# Antibody Fv design against a bacterial CPCC domain protein

The target was a bacterial cysteine-rich CPCC domain-containing protein, possibly a single domain of it. Its site combined strands bearing aromatic, aliphatic and acidic side chains with neighbouring helices and loops.

Target sequence: MIRRILQWLGIRKEFGWYQPEDPTPREQCPCCDYISLAERNRYLICPICFWEDEGQDLHAPDEYSGPNHMSLREGRENFLAFGACSRDMLEHVLLPEDRGDYRYIKRSLDSQCEDEKNR

Starting Fv: VH: EVQLVQSGAEVKKPGSSVKVSCKASGGSFRDSKFSWVRQAPGQGLEWMGVIVVDDGVTNYAQKFQGRVTITADESTSTAYMELSSLRSEDTAVYYCARTHLGSPFYALQYWGQGTLVTVSS VL: NFMLTQPHSVSESPGKTVTISCTRSSGRSGSLVVQWYQQRPGSAPTTVIYENNKRRSGVPDRFSGSIDSSSNSASLTISGLKTEDEADYYCQSLDFTTIPLVFGGGTKLTVL

Modelled complex:
């Protein structure tokens, strides 16, 4: 608990703490909605859908993602359709039966996009 | 053709810093990730860190966190690695290596010729 | 704690076939994706295999790569060995939830 609060504030480095490479999933993948990433915007690769996280999220779903060669909207549609961000990544993703260690919190692009349009 | 040309060999004293350059030609410098890999005499390859040129995001191996700084200068198409608080065990050949931004597995497709850094008193 | 283990050395006669193994240690599950590099003495490494089994342009088809998920390992196979294949070979992979690129310890191939 206390370590997470200090990590959130970024204080560890200023007090001489070394930020460890902590692989514990605590951030949500923007493509598949699983809590599968240790950090956001670090070009980590989601083990569930194989999206490379350059930091794009639901507020801007139509921006092109260089490392993924598609928009986030396309990646999300692909994951829903066949279980990976792209067909090239299907052989690498975790099978559904192996995802039990990862929490899933569904989000909707339609809700995000509707809010932006109504503004 | 992608080509990576590194700066020349350096002799350094313990406690100092070294900054090695890696000038890239060919391909898109912005659409690149640059890794730095070192090799101590008679030893294997050791990854130090990477920079994604497009947005400047860096990731460092835990062993080097706090001592290594990797940067890129788009105006000169040059990547840099600076290692501080040098010790004798930092004596190695330092390589830069390029991965295309769209490669999901960080394959090191192009390698510089290497830069020998010798740390001795 | 992610490590890749390779044999220290292998040797075989010209014309024969050699296989160099690369085994992921640690309890981490997930896809194993491996690259292979060749390093001749005094030279920078060069890429021979990427993404498990894809040859880099210009690499002879006697070089091949494979994955065995059940043993958590990758293999580089060189058939029709030539004396020019004598080199150090490194496997490399990454931890998909962090980005430390990890190299194997290297394998010295001697062609007798």
């Amino acid at each position: 608990m206390i370590r997470r609060i200090l990590q959130w504030l970024g204080i560890r480095k200023e007090f001489g703490w070394y930020q460890p490479e902590d692989p514990t999933p605590r951030e949500q993948c923007p493509c598949c909605d699983y809590i599968s990433l240790a950090e956001r915007n670090r070009y980590l690769i989601c083990p569930i859908c194989f999206w490379e996280d350059e930091g794009q999220d639901l507020h801007a779903p139509d921006e092109y993602s260089g490392p993924n060669h598609m928009s986030l909207r396309e990646g999300r549609e692909n994951f829903l359709a066949f279980g990976a961000c792209s067909r090239d990544m299907l052989e690498h993703v975790l099978l559904p039966e192996d995802r039990g260690d990862y929490r899933y919190i569904k989000r909707s692009l339609d809700s995000q996009c509707e809010d932006e349009k109504n503004r | 053709e992608v080509q990576l040309v590194q700066s020349g060999a350096e002799v350094k004293k313990p406690g100092s810093s070294v900054k090695v350059s890696c000038k890239a030609s060919g391909g898109s410098f912005r659409d690149s990730k640059f890794s730095w890999v070192r090799q101590a005499p008679g030893q294997g390859l050791e990854w130090m860190g990477v920079i994604v040129v497009d947005d400047g995001v860096t990731n460092y191996a835990q062993k080097f966190q706090g001592r290594v700084t990797i940067t890129a200068d788009e105006s000169t198409s040059t990547a840099y690695m600076e290692l501080s608080s040098l010790r004798s065990e930092d004596t190695a050949v330092y390589y830069c290596a390029r991965t295309h931004l769209g490669s999901p597995f960080y394959a090191l497709q192009y390698w510089g010729q290497g830069t020998l850094v010798t740390v001795s008193s | 704690n992610f490590m890749l283990t390779q044999p220290h050395s292998v040797s075989e006669s010209p014309g024969k076939t050699v296989t160099i193994s690369c085994t992921r240690s640690s309890g981490r599950s997930g896809s194993l994706v491996v690259q292979w590099y060749q390093q001749r003495p005094g030279s920078a490494p060069t890429t021979v295999i990427y993404e498990n089994n894809k040859r880099r342009s210009g690499v002879p088809d006697r070089f091949s790569g494979s994955i065995d998920s059940s043993s958590n390992s990758a293999s580089l196979t060189i058939s029709g060995l030539k004396t020019e294949d004598e080199a150090d070979y490194y496997c490399q992979s990454l931890d998909f939830t962090t980005i430390p690129l990890v190299f194997g310890g290297g394998t010295k191939l001697t062609v007798l």

All structures and binding effects described here were computed, not measured. HC and LC mark the binder's heavy and light chains, and unprefixed residues belong to the target. Numbering runs sequentially along each chain, not by an antibody scheme.

In the starting model, CDR-H2 gathered around target R42 and Y43, and HC K33 formed a salt bridge with E52. CDR-H3 reached F50 and the helical residues G66, P67, M89 and H92, while CDR-L3 lay against the strand from Y43 to I45.

1. LC S29V, in CDR-L1, made a far poorer predicted binder than the start. The serine had no stable target contact, and the valine design could not be placed reliably on the target. The contacts did not explain the loss.

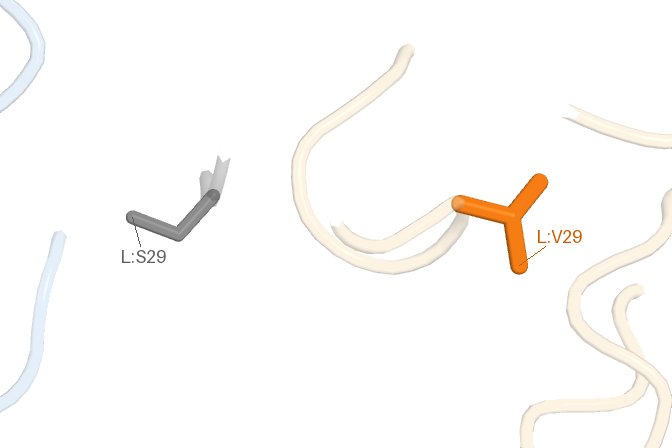
LC S29V overlaid on the earlier pose, with the old side chain gray and the new one orange; target residues, blue in other close-ups, are too distant to appear. Here and below, any dashes link polar atoms that lie close in one sampled model; the text goes by what most predictions agree on, which may be fewer bonds.

2. With HC L101R in CDR-H3 and LC N53D in CDR-L2, computed binding went down sharply. The leucine had rested on target G66 and P67, while the asparagine had no lasting contact. No dependable pose emerged. Arginine may suit that small nonpolar patch poorly, but the two changes were not separated.

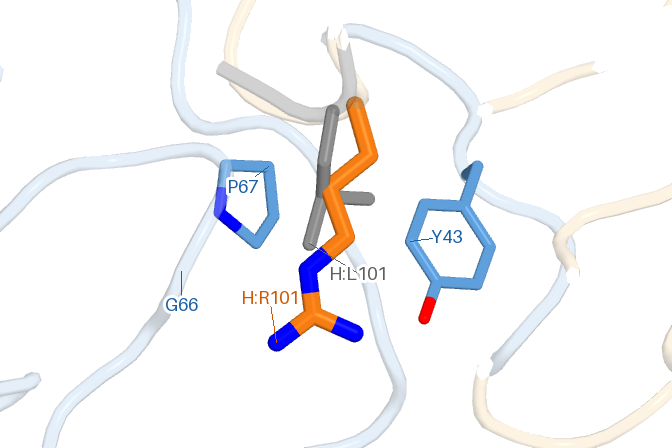
HC L101R overlaid on the earlier pose, with target Y43, G66 and P67.

3. HC V52E, in CDR-H2, brought a large predicted loss. Valine had sat against target Y43, and with glutamate the binding mode became uncertain. Burying a charge beside that ring, near the acidic E52, was probably costly.

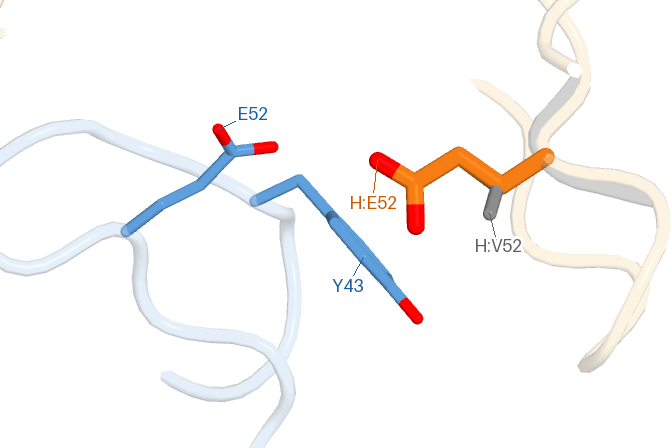
HC V52E on the earlier pose, beside target Y43 and E52.

4. After LC F96I, in CDR-L3, the modelled interface deteriorated greatly. Phenylalanine had covered target I45 and F50. Isoleucine kept the hydrophobic character in a smaller, branched shape, but in this background it yielded no trustworthy pose.

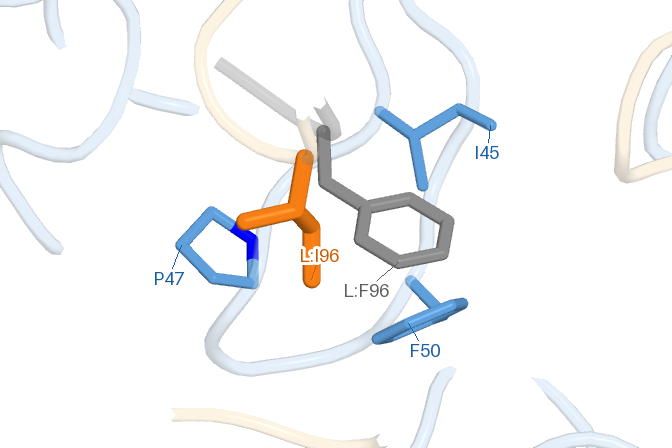
LC F96I on the earlier pose, with target I45, P47 and F50.

5. The design with HC F105L in CDR-H3 and LC G30N in CDR-L1 was expected to be a much weaker binder. The phenylalanine had nestled among target F50, M89 and H92, and the glycine had grazed L94. The new complex was poorly defined. Losing either the ring's broad surface or glycine's backbone freedom could have been responsible.

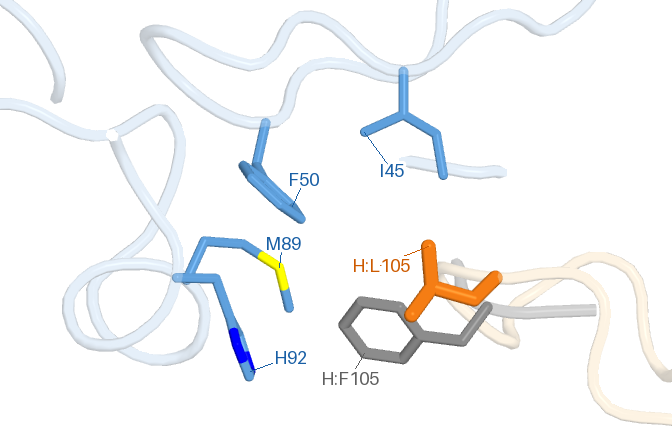
HC F105L on the earlier pose, among target I45, F50, M89 and H92.

6. HC V57T, in CDR-H2, sent computed binding steeply down. Valine had leaned on target R42 and Y43, and the threonine design had no reliable placement. The two side chains are similar in shape, so the loss suggested that a hydroxyl was a poor substitute for a methyl here.

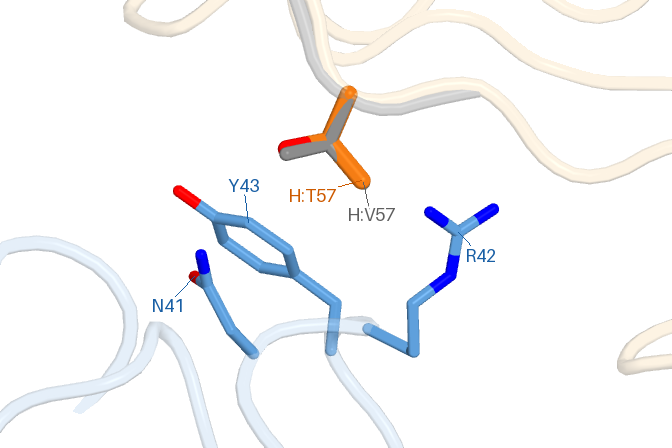
HC V57T on the earlier pose, near target N41, R42 and Y43.

7. Pairing HC T58Y in CDR-H2 with LC V33E in CDR-L1 gave a much poorer predicted binder. The threonine's backbone had hydrogen-bonded to target R42, and the valine had brushed H92. Added bulk or added charge might have disturbed these contacts, but the pose was too uncertain to tell.

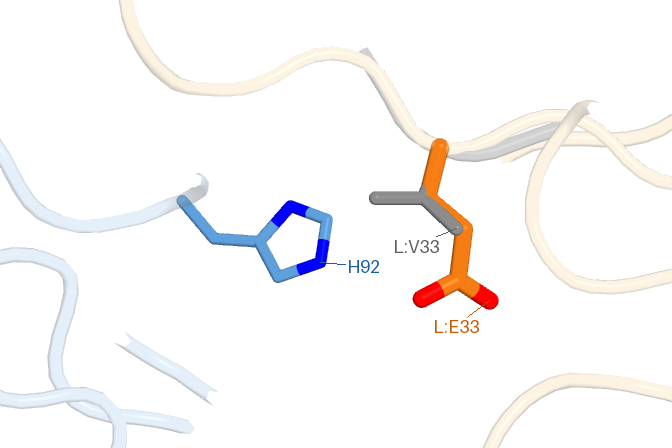
LC V33E on the earlier pose, next to target H92.

8. With HC D54I in CDR-H2 and LC F96I in CDR-L3, the modelled interface improved greatly. The aspartate had lacked a stable contact, whereas HC I54 lightly touched target Y43. The pose shifted, and LC I96 met P47 as well as I45 and F50. Only HC D54I distinguished this from design 4, so it mattered in this pairing, although it was never tried alone. Removing its charge may have allowed a pose that suited the smaller LC side chain. Both changes were carried forward as the best design so far.

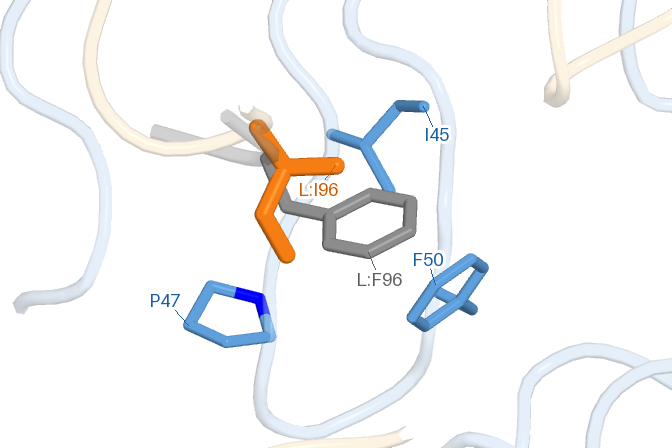
LC F96I with target I45, P47 and F50.

9. HC D55Y and HC V57M, both in CDR-H2, caused a large predicted loss relative to design 8. The aspartate had lain against target Y43 and hydrogen-bonded to it, while the valine had contacted R42 and Y43. No convincing pose remained, perhaps because the bond was lost or the larger side chains crowded the ring.

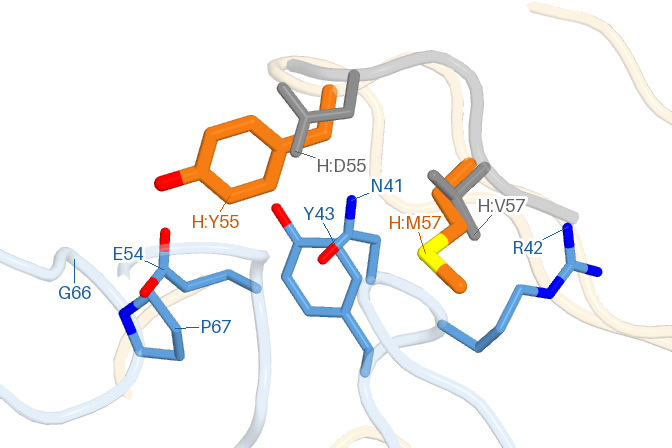
HC D55Y and HC V57M on the earlier pose, with target N41, R42, Y43, E54, G66 and P67.

10. HC G102L, in CDR-H3, was expected to make a far weaker binder. Glycine had skimmed target G66, P67 and H69, and the leucine design could not be positioned with confidence. There was probably little room for a side chain, or the loop needed glycine's flexibility.

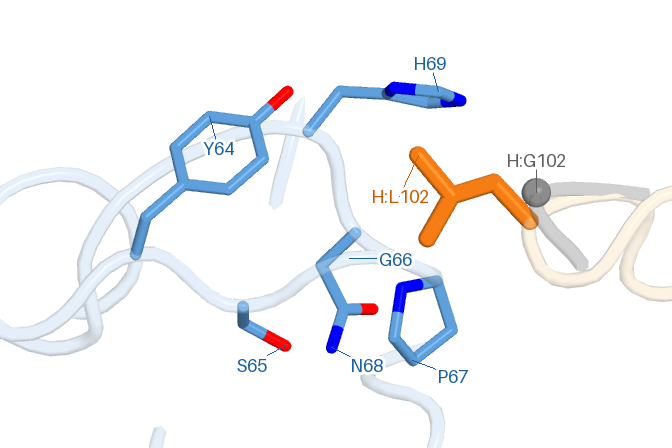
HC G102L on the earlier pose, beside target Y64 through H69.

11. HC Y106W, in CDR-H3, produced a better predicted binder. In design 8, the tyrosine had made only glancing contact with target Y43 and E52. Tryptophan pressed against both and hydrogen-bonded to E52. Its larger ring plausibly filled the space while offering an NH to the carboxylate. The change was kept, making this the best design so far.

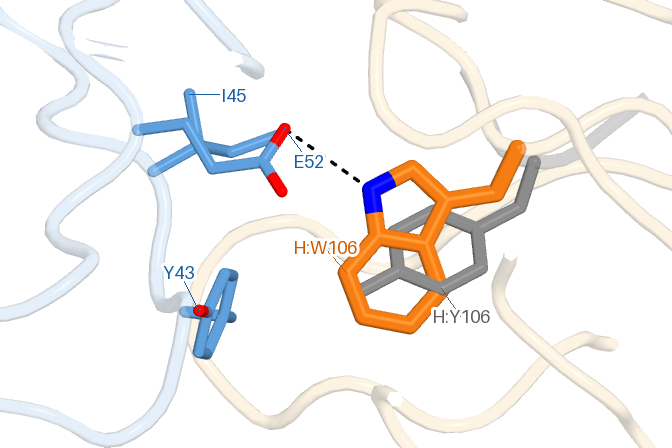
HC Y106W with target Y43, I45 and E52.

12. LC P100V, in CDR-L3, took computed binding far below that of design 11. Proline had no persistent target contact, yet its replacement left the pose unresolved. Its rigid ring may have shaped the loop that presented LC I96 and LC I99.

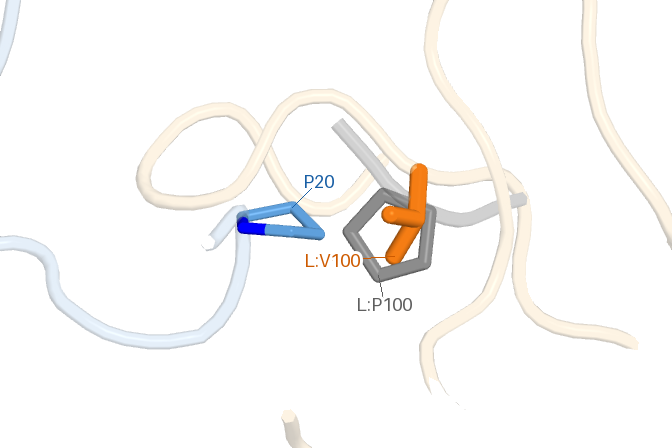
LC P100V on the earlier pose, near target P20.

13. HC F34I in CDR-H1 and LC R56H in CDR-L2 left predicted binding essentially unchanged. Neither position held a target contact before or after. Elsewhere, HC Y60 settled against target W17 without evident benefit. Design 11 remained the best design so far.

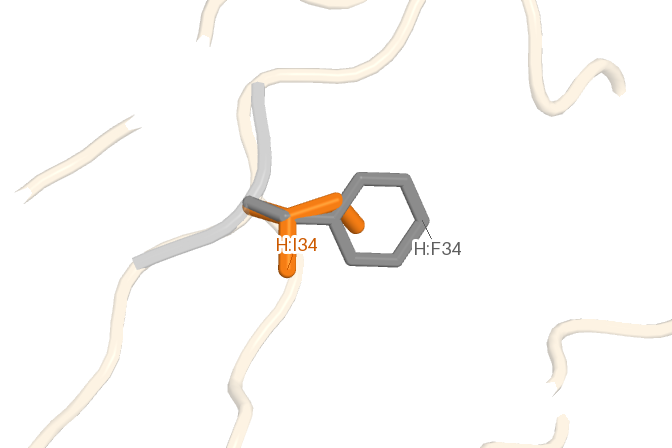
HC F34I, with the old binder overlaid on the new pose and no target residue close enough to draw.

14. With HC W106H, in CDR-H3, the modelled interface deteriorated. Tryptophan had covered target Y43 and E52 and bonded to the latter, but histidine scarcely reached E52. The backbone hydrogen bond from HC G102 to H69 also disappeared. Histidine can donate a hydrogen bond too, so its shorter reach was a likely cause.

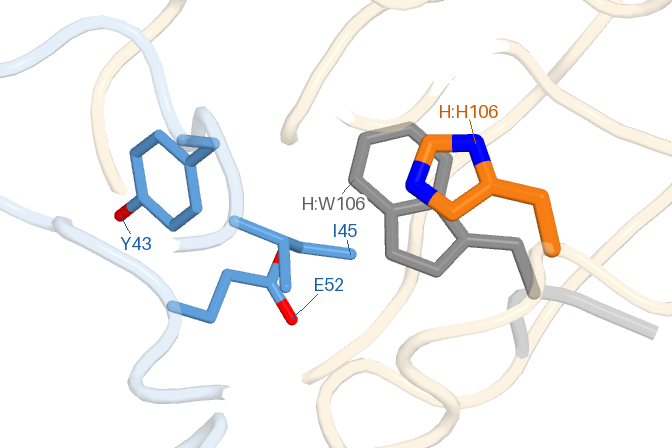
HC W106H with target Y43, I45 and E52.

15. HC T58S in CDR-H2 and HC L101V in CDR-H3 together led to a heavy predicted loss. The threonine had bonded through its backbone to target R42, and the leucine had covered G66 and P67. The trimmed design had no dependable pose. Valine may have fallen short of the helix, or serine may have loosened CDR-H2.

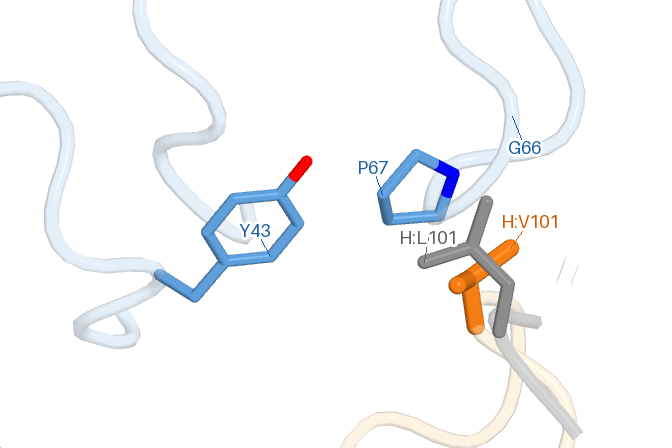
HC L101V with target Y43, G66 and P67.

16. HC L101F and HC F105Y, both in CDR-H3, made a far poorer predicted binder. HC F101 still lay on target G66 and P67, while HC Y105 kept F50 and H92 but lost M89. The pose moved, and HC W106 no longer rested against E52. The hydrogen bonds from HC G102 to H69 and LC S31 to H92 were also lost. Either the added bulk or the new hydroxyl could have displaced the loop.

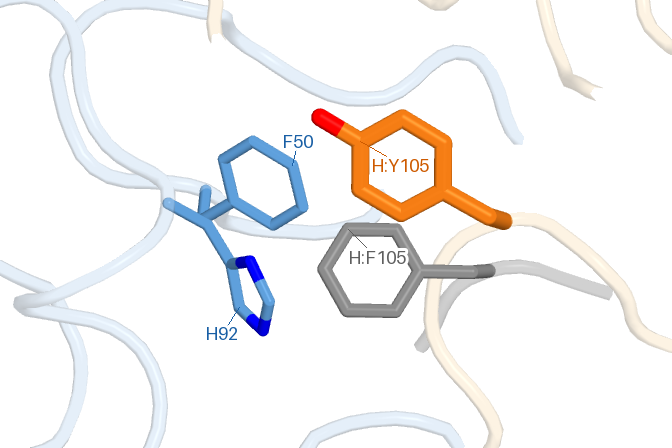
HC F105Y with target F50 and H92, the old binder overlaid on the new pose.

The best design overall was design 11, carrying HC D54I, HC Y106W and LC F96I. It was a far better predicted binder than the start, and its interface was modelled with confidence.

Final Fv: VH: EVQLVQSGAEVKKPGSSVKVSCKASGGSFRDSKFSWVRQAPGQGLEWMGVIVVIDGVTNYAQKFQGRVTITADESTSTAYMELSSLRSEDTAVYYCARTHLGSPFWALQYWGQGTLVTVSS VL: NFMLTQPHSVSESPGKTVTISCTRSSGRSGSLVVQWYQQRPGSAPTTVIYENNKRRSGVPDRFSGSIDSSSNSASLTISGLKTEDEADYYCQSLDITTIPLVFGGGTKLTVL

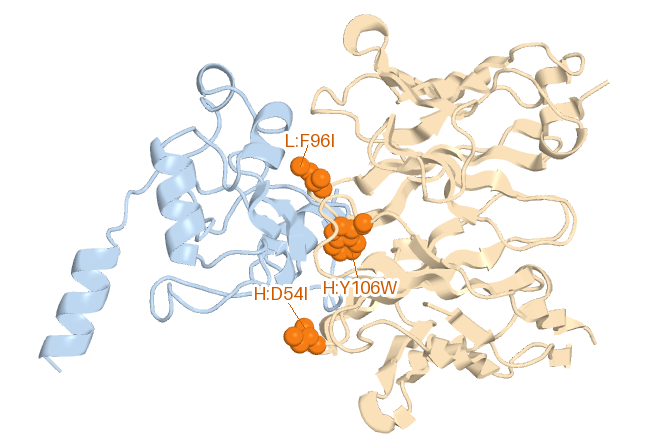
The whole final complex, with the target pale blue, the binder pale orange and side chains that differ from the start as orange spheres.

The predictions favored a close, largely nonpolar fit around target R42 and Y43. This came from valines at HC 52 and HC 57, supported by hydrogen bonds from HC D55, HC N59 and the HC T58 backbone. Target E52 paired with the positive HC K33 and with a large aromatic donor at HC 106, where tryptophan outperformed tyrosine and histidine.

The hydrophobic patch of I45, P47 and F50 suited isoleucine at LC 96 when HC I54 accompanied it. The models also favored keeping phenylalanine at HC 105 against F50, M89 and H92, and leucine at HC 101 against G66 and P67, although those positions were only altered in double changes.

The predictions argued against a negative charge at HC 52, a hydroxyl at HC 57, bulk in place of HC G102, and valine in place of LC S29 or LC P100, even though neither of those last two steadily touched the target.